The target is an IS200/IS605 family transposase from Bacteroidota.

Target sequence: MTHCYTQLNLQIVFAVKYRATLIEDNFKHELYGYMAANINNRSHRCLIINGMPDHIHILLQMHPSESLSSLMQIIKGSSSRWINAKYCRQQNFKWQEGYSAFSYSQSQIPVVIRYIQNQEKHHQKQTFLEEHKTILNKFNIPYDPQG

Starting nanobody, numbered sequentially along the chain: EVQLVESGGGVVQPGGSLRLSCAASGFTFSLNNMYWYRQAAGIERELIASIFTDGSAYYVKSVKGRFTISRDNSENTMYLQMNSLRAEDTGLYYCAKPKYYVGNSPLAEVDDILYWGQGTLVTVSS

In silico complex, binder last:
Amino acid sequence: MTHCYTQLNLQIVFAVKYRATLIEDNFKHELYGYMAANINNRSHRCLIINGMPDHIHILLQMHPSESLSSLMQIIKGSSSRWINAKYCRQQNFKWQEGYSAFSYSQSQIPVVIRYIQNQEKHHQKQTFLEEHKTILNKFNIPYDPQG
Amino acid sequence: EVQLVESGGGVVQPGGSLRLSCAASGFTFSLNNMYWYRQAAGIERELIASIFTDGSAYYVKSVKGRFTISRDNSENTMYLQMNSLRAEDTGLYYCAKPKYYVGNSPLAEVDDILYWGQGTLVTVSS
Repeated sequence: MTHCYTQLNLQIVFAVKYRATLIEDNFKHELYGYMAANINNRSHRCLIINGMPDHIHILLQMHPSESLSSLMQIIKGSSSRWINAKYCRQQNFKWQEGYSAFSYSQSQIPVVIRYIQNQEKHHQKQTFLEEHKTILNKFNIPYDPQG
Repeated sequence: EVQLVESGGGVVQPGGSLRLSCAASGFTFSLNNMYWYRQAAGIERELIASIFTDGSAYYVKSVKGRFTISRDNSENTMYLQMNSLRAEDTGLYYCAKPKYYVGNSPLAEVDDILYWGQGTLVTVSS
């Protein structure tokens, strides 16, 4: 491992397949802890995880030892298996393919943490799709309604 | 079904010590950050200490150096050792679990707490 000095702050957002509202209150906090443990055990630093029944926001500091795609495969793969094993249901839990990731300076982190903390209040009047489009517009990323 | 049960409160003279416990059930304790809050009469609950999943801790300025938070994951229990107690430490002490995961970053506010214990009373008087 070379001597690297990095500060790579990412908000990652992804949703349940078909935006189904399957992340129930009775296990979501366990899920957040499980995801955070997987992130932290791989040398990254998880700052906050919160979400709604149909989607997840993660803010983390990324260690450059692995790709974002590799990390996301681990997080989504392990958590879907965990949900299905612990809360076995006839409708298998699946994440929607893909994710969004947005980078931030360190000075922006307190504001982003506050935003993620307030997901329930935020979504009293805004759907996930509206939120996602707003974030993409803020980062000048073209919205693709087909995914 | 999530339960947080505080114990160990009591009456103590200034300069004295108390050890509070919070027994937790209904969730995977070791995967969750845990918090102590206190409430003096007429004041909102305030954060006083946090214990993170990696065992590290955070303290507000008024208690740093006097209080020590700890956890025993095998017993699903969080502790608060309070030394050099002062009259202003009088209040109800609550064990708390947040709505979301927060790492070792700036902290949960009252609105960010999902489950509270019933509280244990600490009275510091001469």

All structures and binding effects described here are computed predictions, not measurements.

## Position 102

What does V to I at binder position 102 do to affinity? It raises predicted affinity, and this mutant becomes the parent sequence for the next. Both side chains rest against target I48 from the binder's CDR3 loop. Isoleucine's extra carbon probably fills this hydrophobic spot more fully.

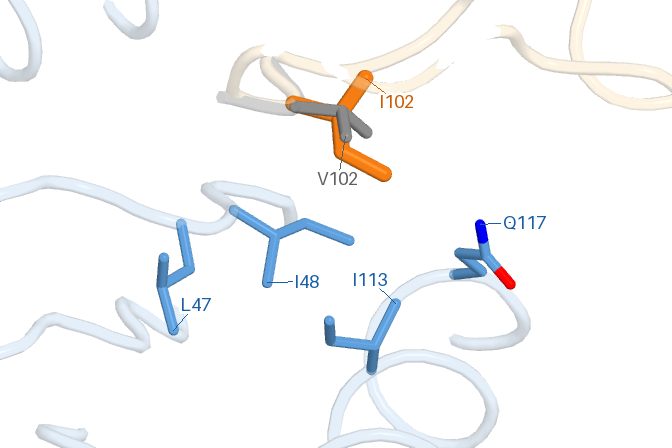
V to I at position 102, with the old side chain gray, the new one orange and target L47, I48, I113 and Q117 blue. Dashes in these pictures mark polar contacts in a single prediction; a bond that most other predictions lack is treated as absent in the text.

## Positions 31 and 100

L to S at position 31 with Y to P at position 100: keep or toss? Toss; predicted binding worsens sharply. In the parent sequence, CDR1's L31 touches target G33, while CDR3's Y100 lies against target Y32, I48, N50 and Q117 and hydrogen-bonds to Q117. The mutant cannot be placed reliably. Lost packing or proline's constrained backbone could be responsible.

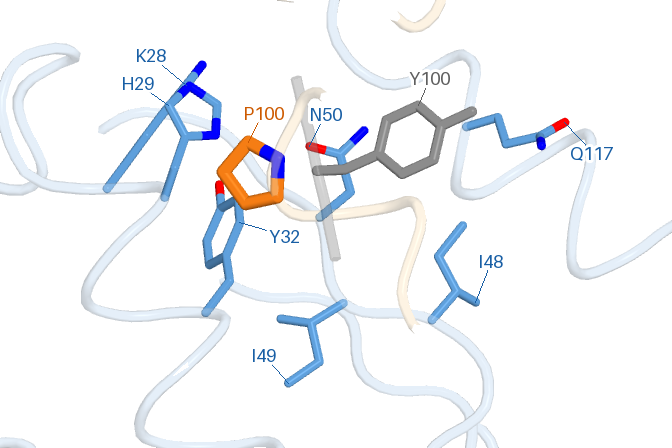
Y to P at position 100, overlaid on the parent pose, with target Y32, I48, N50 and Q117.

## Position 97

How does K to Y at position 97 rank against the parent sequence? Above it in predicted binding, so it carries forward. In CDR3, lysine only grazes target H29, whereas tyrosine packs against it, plausibly because a ring suits histidine's flat face. Elsewhere, binder T28 gains a hydrogen bond to target K86, and binder Y101 loses contact with target I48.

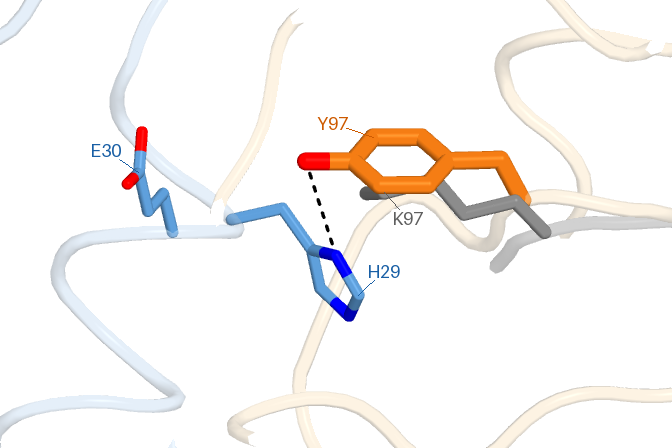
K to Y at position 97, with target H29 and E30.

## Positions 101 and 102

Do Y to H at position 101 and I to F at position 102 make a weaker binder? Yes, it is predicted to be much weaker, and both are dropped. Binder Y101 normally nestles among target Y32, A36, C46 and I49, hydrogen-bonding to N40 and pairing backbones with I49. Binder I102 covers target I48. No dependable binding arrangement emerges for the mutant. Histidine may be too short, or phenylalanine too bulky.

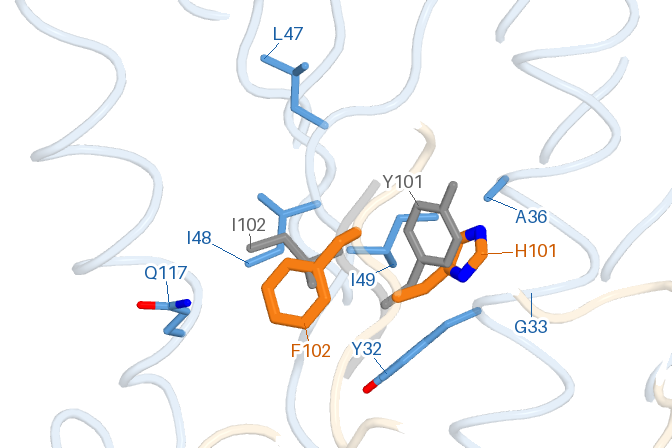
Y to H at position 101 and I to F at position 102, with target Y32, A36, I48 and I49.

## Position 28

Can T to R at position 28 out-bind the parent sequence? No, it falls far short in the prediction, so threonine stays. In CDR1, T28 sits against target E30, hydrogen-bonds to it through backbone and side chain, and also bonds to target K86. Arginine merely brushes E30. Despite the complementary charge, it seems too long to reproduce these close interactions.

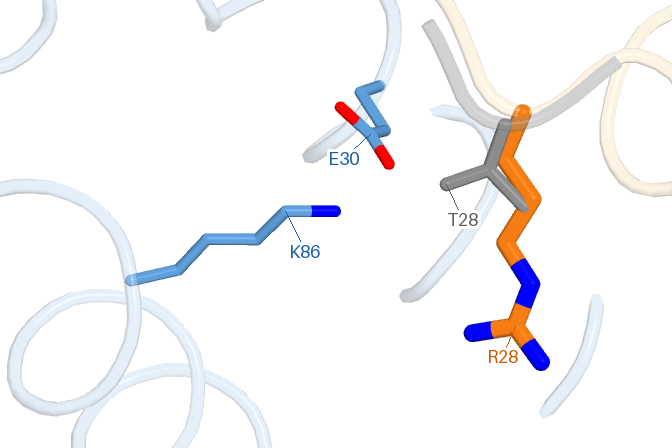
T to R at position 28, with target E30 and K86.

## Positions 98 and 114

What is the net effect of P to G at position 98 with L to A at position 114? A net loss in predicted binding, so neither CDR3 mutation is kept. Position 98 trades packing against target H29 for a backbone hydrogen bond to it, and position 114 swaps a faint contact with target D25 for one with H29. Binder K99 gains a backbone bond to H29, and binder Y101 regains target I48. These contacts do not readily explain the loss.

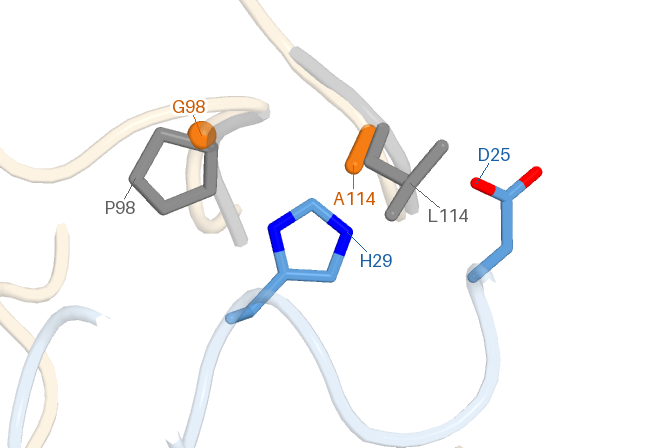
P to G at position 98 and L to A at position 114, with target D25 and H29.

## Positions 31 and 101

What do L to D at position 31 and Y to R at position 101 do to affinity? They greatly lower predicted affinity, and the parent sequence stands. Binder L31 lies against target G33 and Y34, and binder Y101 occupies the largely nonpolar patch around target Y32 and I49. The mutant's placement is uncertain, but burying charge at either site is probably costly.

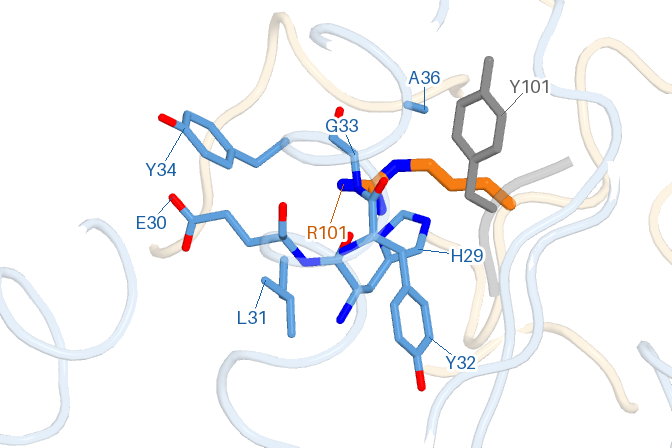
Y to R at position 101, overlaid on the parent pose, with target Y32, G33, Y34 and A36.

## Positions 32 and 98

N to M at position 32 with P to G at position 98: keep or toss? Either; predicted binding is about the same, and the parent sequence stays. In CDR1, methionine gives up asparagine's hydrogen bond to target H29 but packs against both H29 and E30. Glycine loses most of proline's contact with H29, while binder Y101 regains target I48. The gains and losses may cancel.

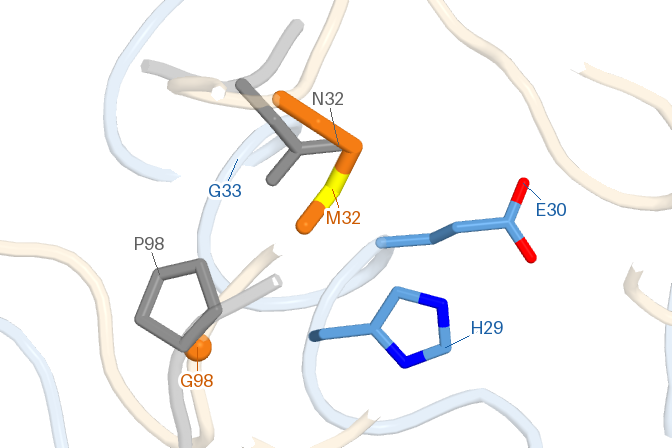
N to M at position 32 and P to G at position 98, with target H29, E30 and G33.

## Positions 101 and 114

Where does Y to R at position 101 with L to A at position 114 rank? Far below the parent sequence in predicted binding, so it is set aside. Its contacts cannot be assigned with confidence. Binder L114 only skims target D25, whereas binder Y101 has extensive packing and a hydrogen bond to target N40, making the lost tyrosine the likelier cause.

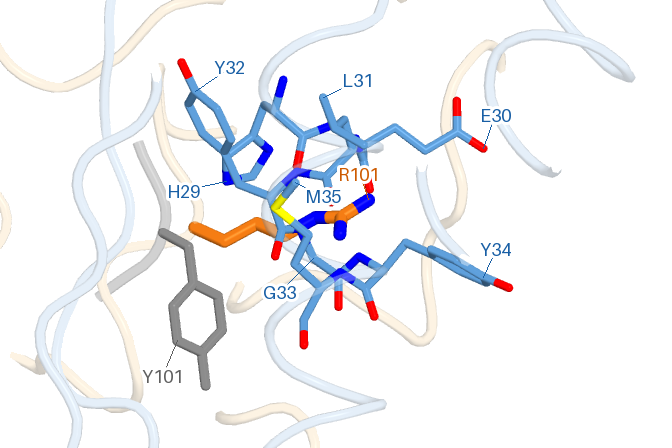
Y to R at position 101, overlaid on the parent pose, with target Y32, G33, Y34 and M35.

## Positions 101 and 114 again

Do Y to L at position 101 and L to V at position 114 weaken the binder? Yes, severely in the prediction, and both are discarded. Again the mutant has no trustworthy pose. Leucine is hydrophobic but lacks tyrosine's ring and hydroxyl, hinting that the patch around target Y32 and N40 needs more than a greasy side chain. Valine, replacing a light contact with target D25, may also contribute.

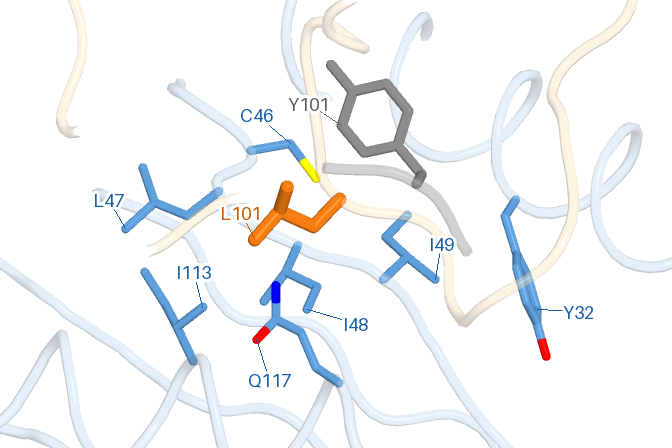
Y to L at position 101, with target Y32, C46, I48 and I49.

## Position 114

Can L to I at position 114 out-bind the parent sequence? No, its modelled binding falls far short, and it is rejected. The slight contact with target D25 disappears, no stable one replaces it, and the binder shifts position. So small a contact hardly explains the loss. Isoleucine branches next to the backbone, which might disturb the loop.

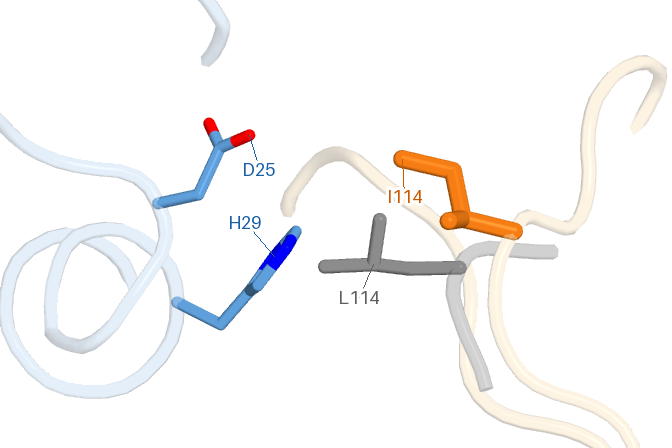
L to I at position 114, with target D25 and H29.

## Position 28 again

What is the net effect of T to Y at position 28? A net loss in computed binding, so T28 remains. Tyrosine keeps the backbone bond to target E30 and a hydrogen bond to K86, and lies against E30, W82 and K86. Like arginine, however, it loses the side-chain bond to E30, which may matter more than the added surface.

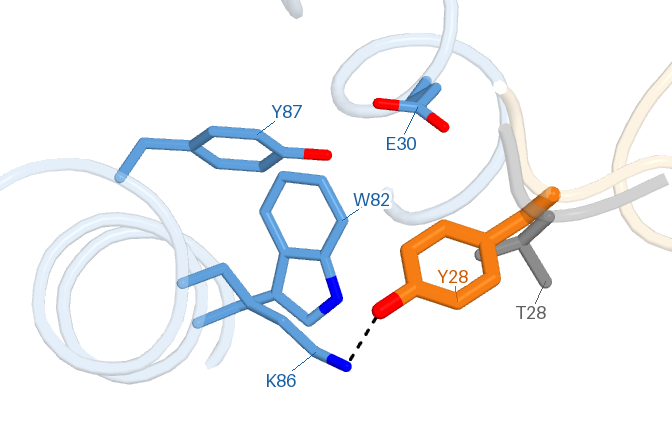
T to Y at position 28, with target E30, W82, K86 and Y87.

## Positions 32 and 114

What do N to M at position 32 and L to A at position 114 do to affinity? They raise predicted affinity, and both enter the parent sequence. Methionine stays against target H29 without asparagine's hydrogen bond, and position 114 now brushes H29 instead of target D25. Binder K99 gains a backbone bond to H29, and binder Y101 regains target I48. Neither mutation gives a gain when paired with glycine at 98, and neither is tested alone, so the credit belongs to the pair.

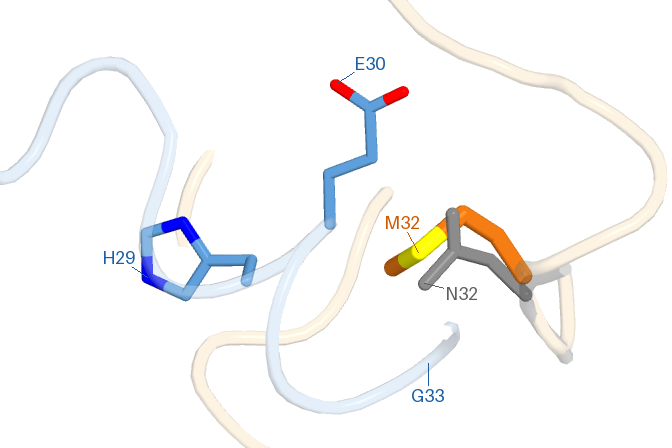
N to M at position 32, with target H29, E30 and G33.

## Positions 27 and 100

F to W at position 27 with Y to G at position 100: keep or toss? Toss; binding is expected to be far worse. In CDR1, tryptophan makes fuller contact with target E30, and binder Y115 reaches target H29. Glycine, though, forfeits tyrosine's packing against target I48, N50 and Q117 and its bond to Q117, leaving only glancing contacts. Binder T28, K99 and Y101 each lose an interaction too. The missing tyrosine probably outweighs the gains.

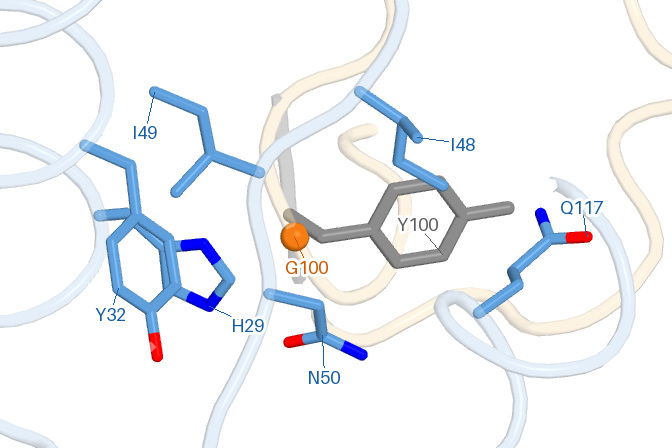
Y to G at position 100, with target H29, Y32, I48, I49, N50 and Q117.

## Positions 98 and 103

How does P to G at position 98 with G to L at position 103 rank? Above the parent sequence in predicted binding, and both are kept. In CDR3, leucine preserves the backbone pairing with target L47 and adds packing against it. Position 98 only grazes target H29 before and after. The new hydrophobic contact is a plausible cause, though no mutant isolates it.

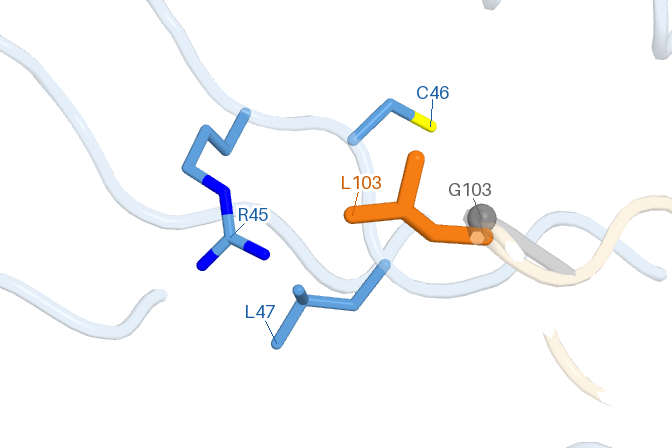
G to L at position 103, with target R45, C46 and L47.

## Which design ranks highest?

This last mutant does, with predicted binding far better than the start. It carries M32, Y97, G98, I102, L103 and A114.

Final sequence: EVQLVESGGGVVQPGGSLRLSCAASGFTFSLMNMYWYRQAAGIERELIASIFTDGSAYYVKSVKGRFTISRDNSENTMYLQMNSLRAEDTGLYYCAYGKYYILNSPLAEVDDIAYWGQGTLVTVSS

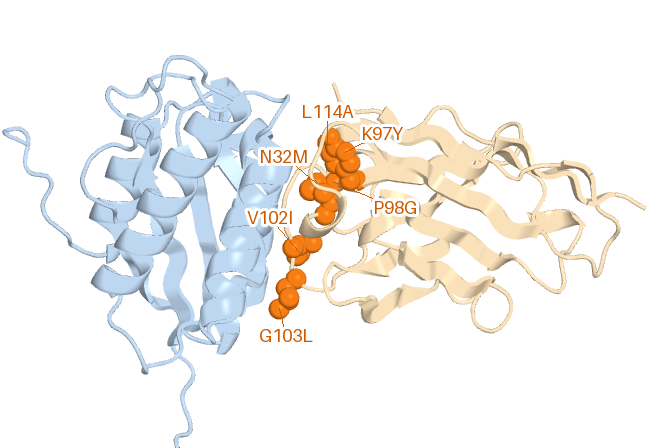
The final complex, with the target pale blue, the binder pale orange and side chains that differ from the start as orange spheres.

## What does this target want from a binder?

The predictions favor tyrosines at binder positions 100 and 101, which pack around target I48 and hydrogen-bond to target Q117 and N40, respectively. Beside them, hydrophobic I102 and L103 cover target I48 and L47, while the loop's backbone pairs with that strand.

On the target's helix, they favor a small hydrogen-bonding threonine at binder position 28 against E30, and leucine at 31 against G33 and Y34. Target H29 suits an aromatic ring at binder position 97, along with methionine at 32 paired with alanine at 114.

They disfavor arginine or tyrosine at 28 and isoleucine at 114. Every mutant replacing binder Y100 or Y101 is also predicted to bind far worse, although each carries a second mutation.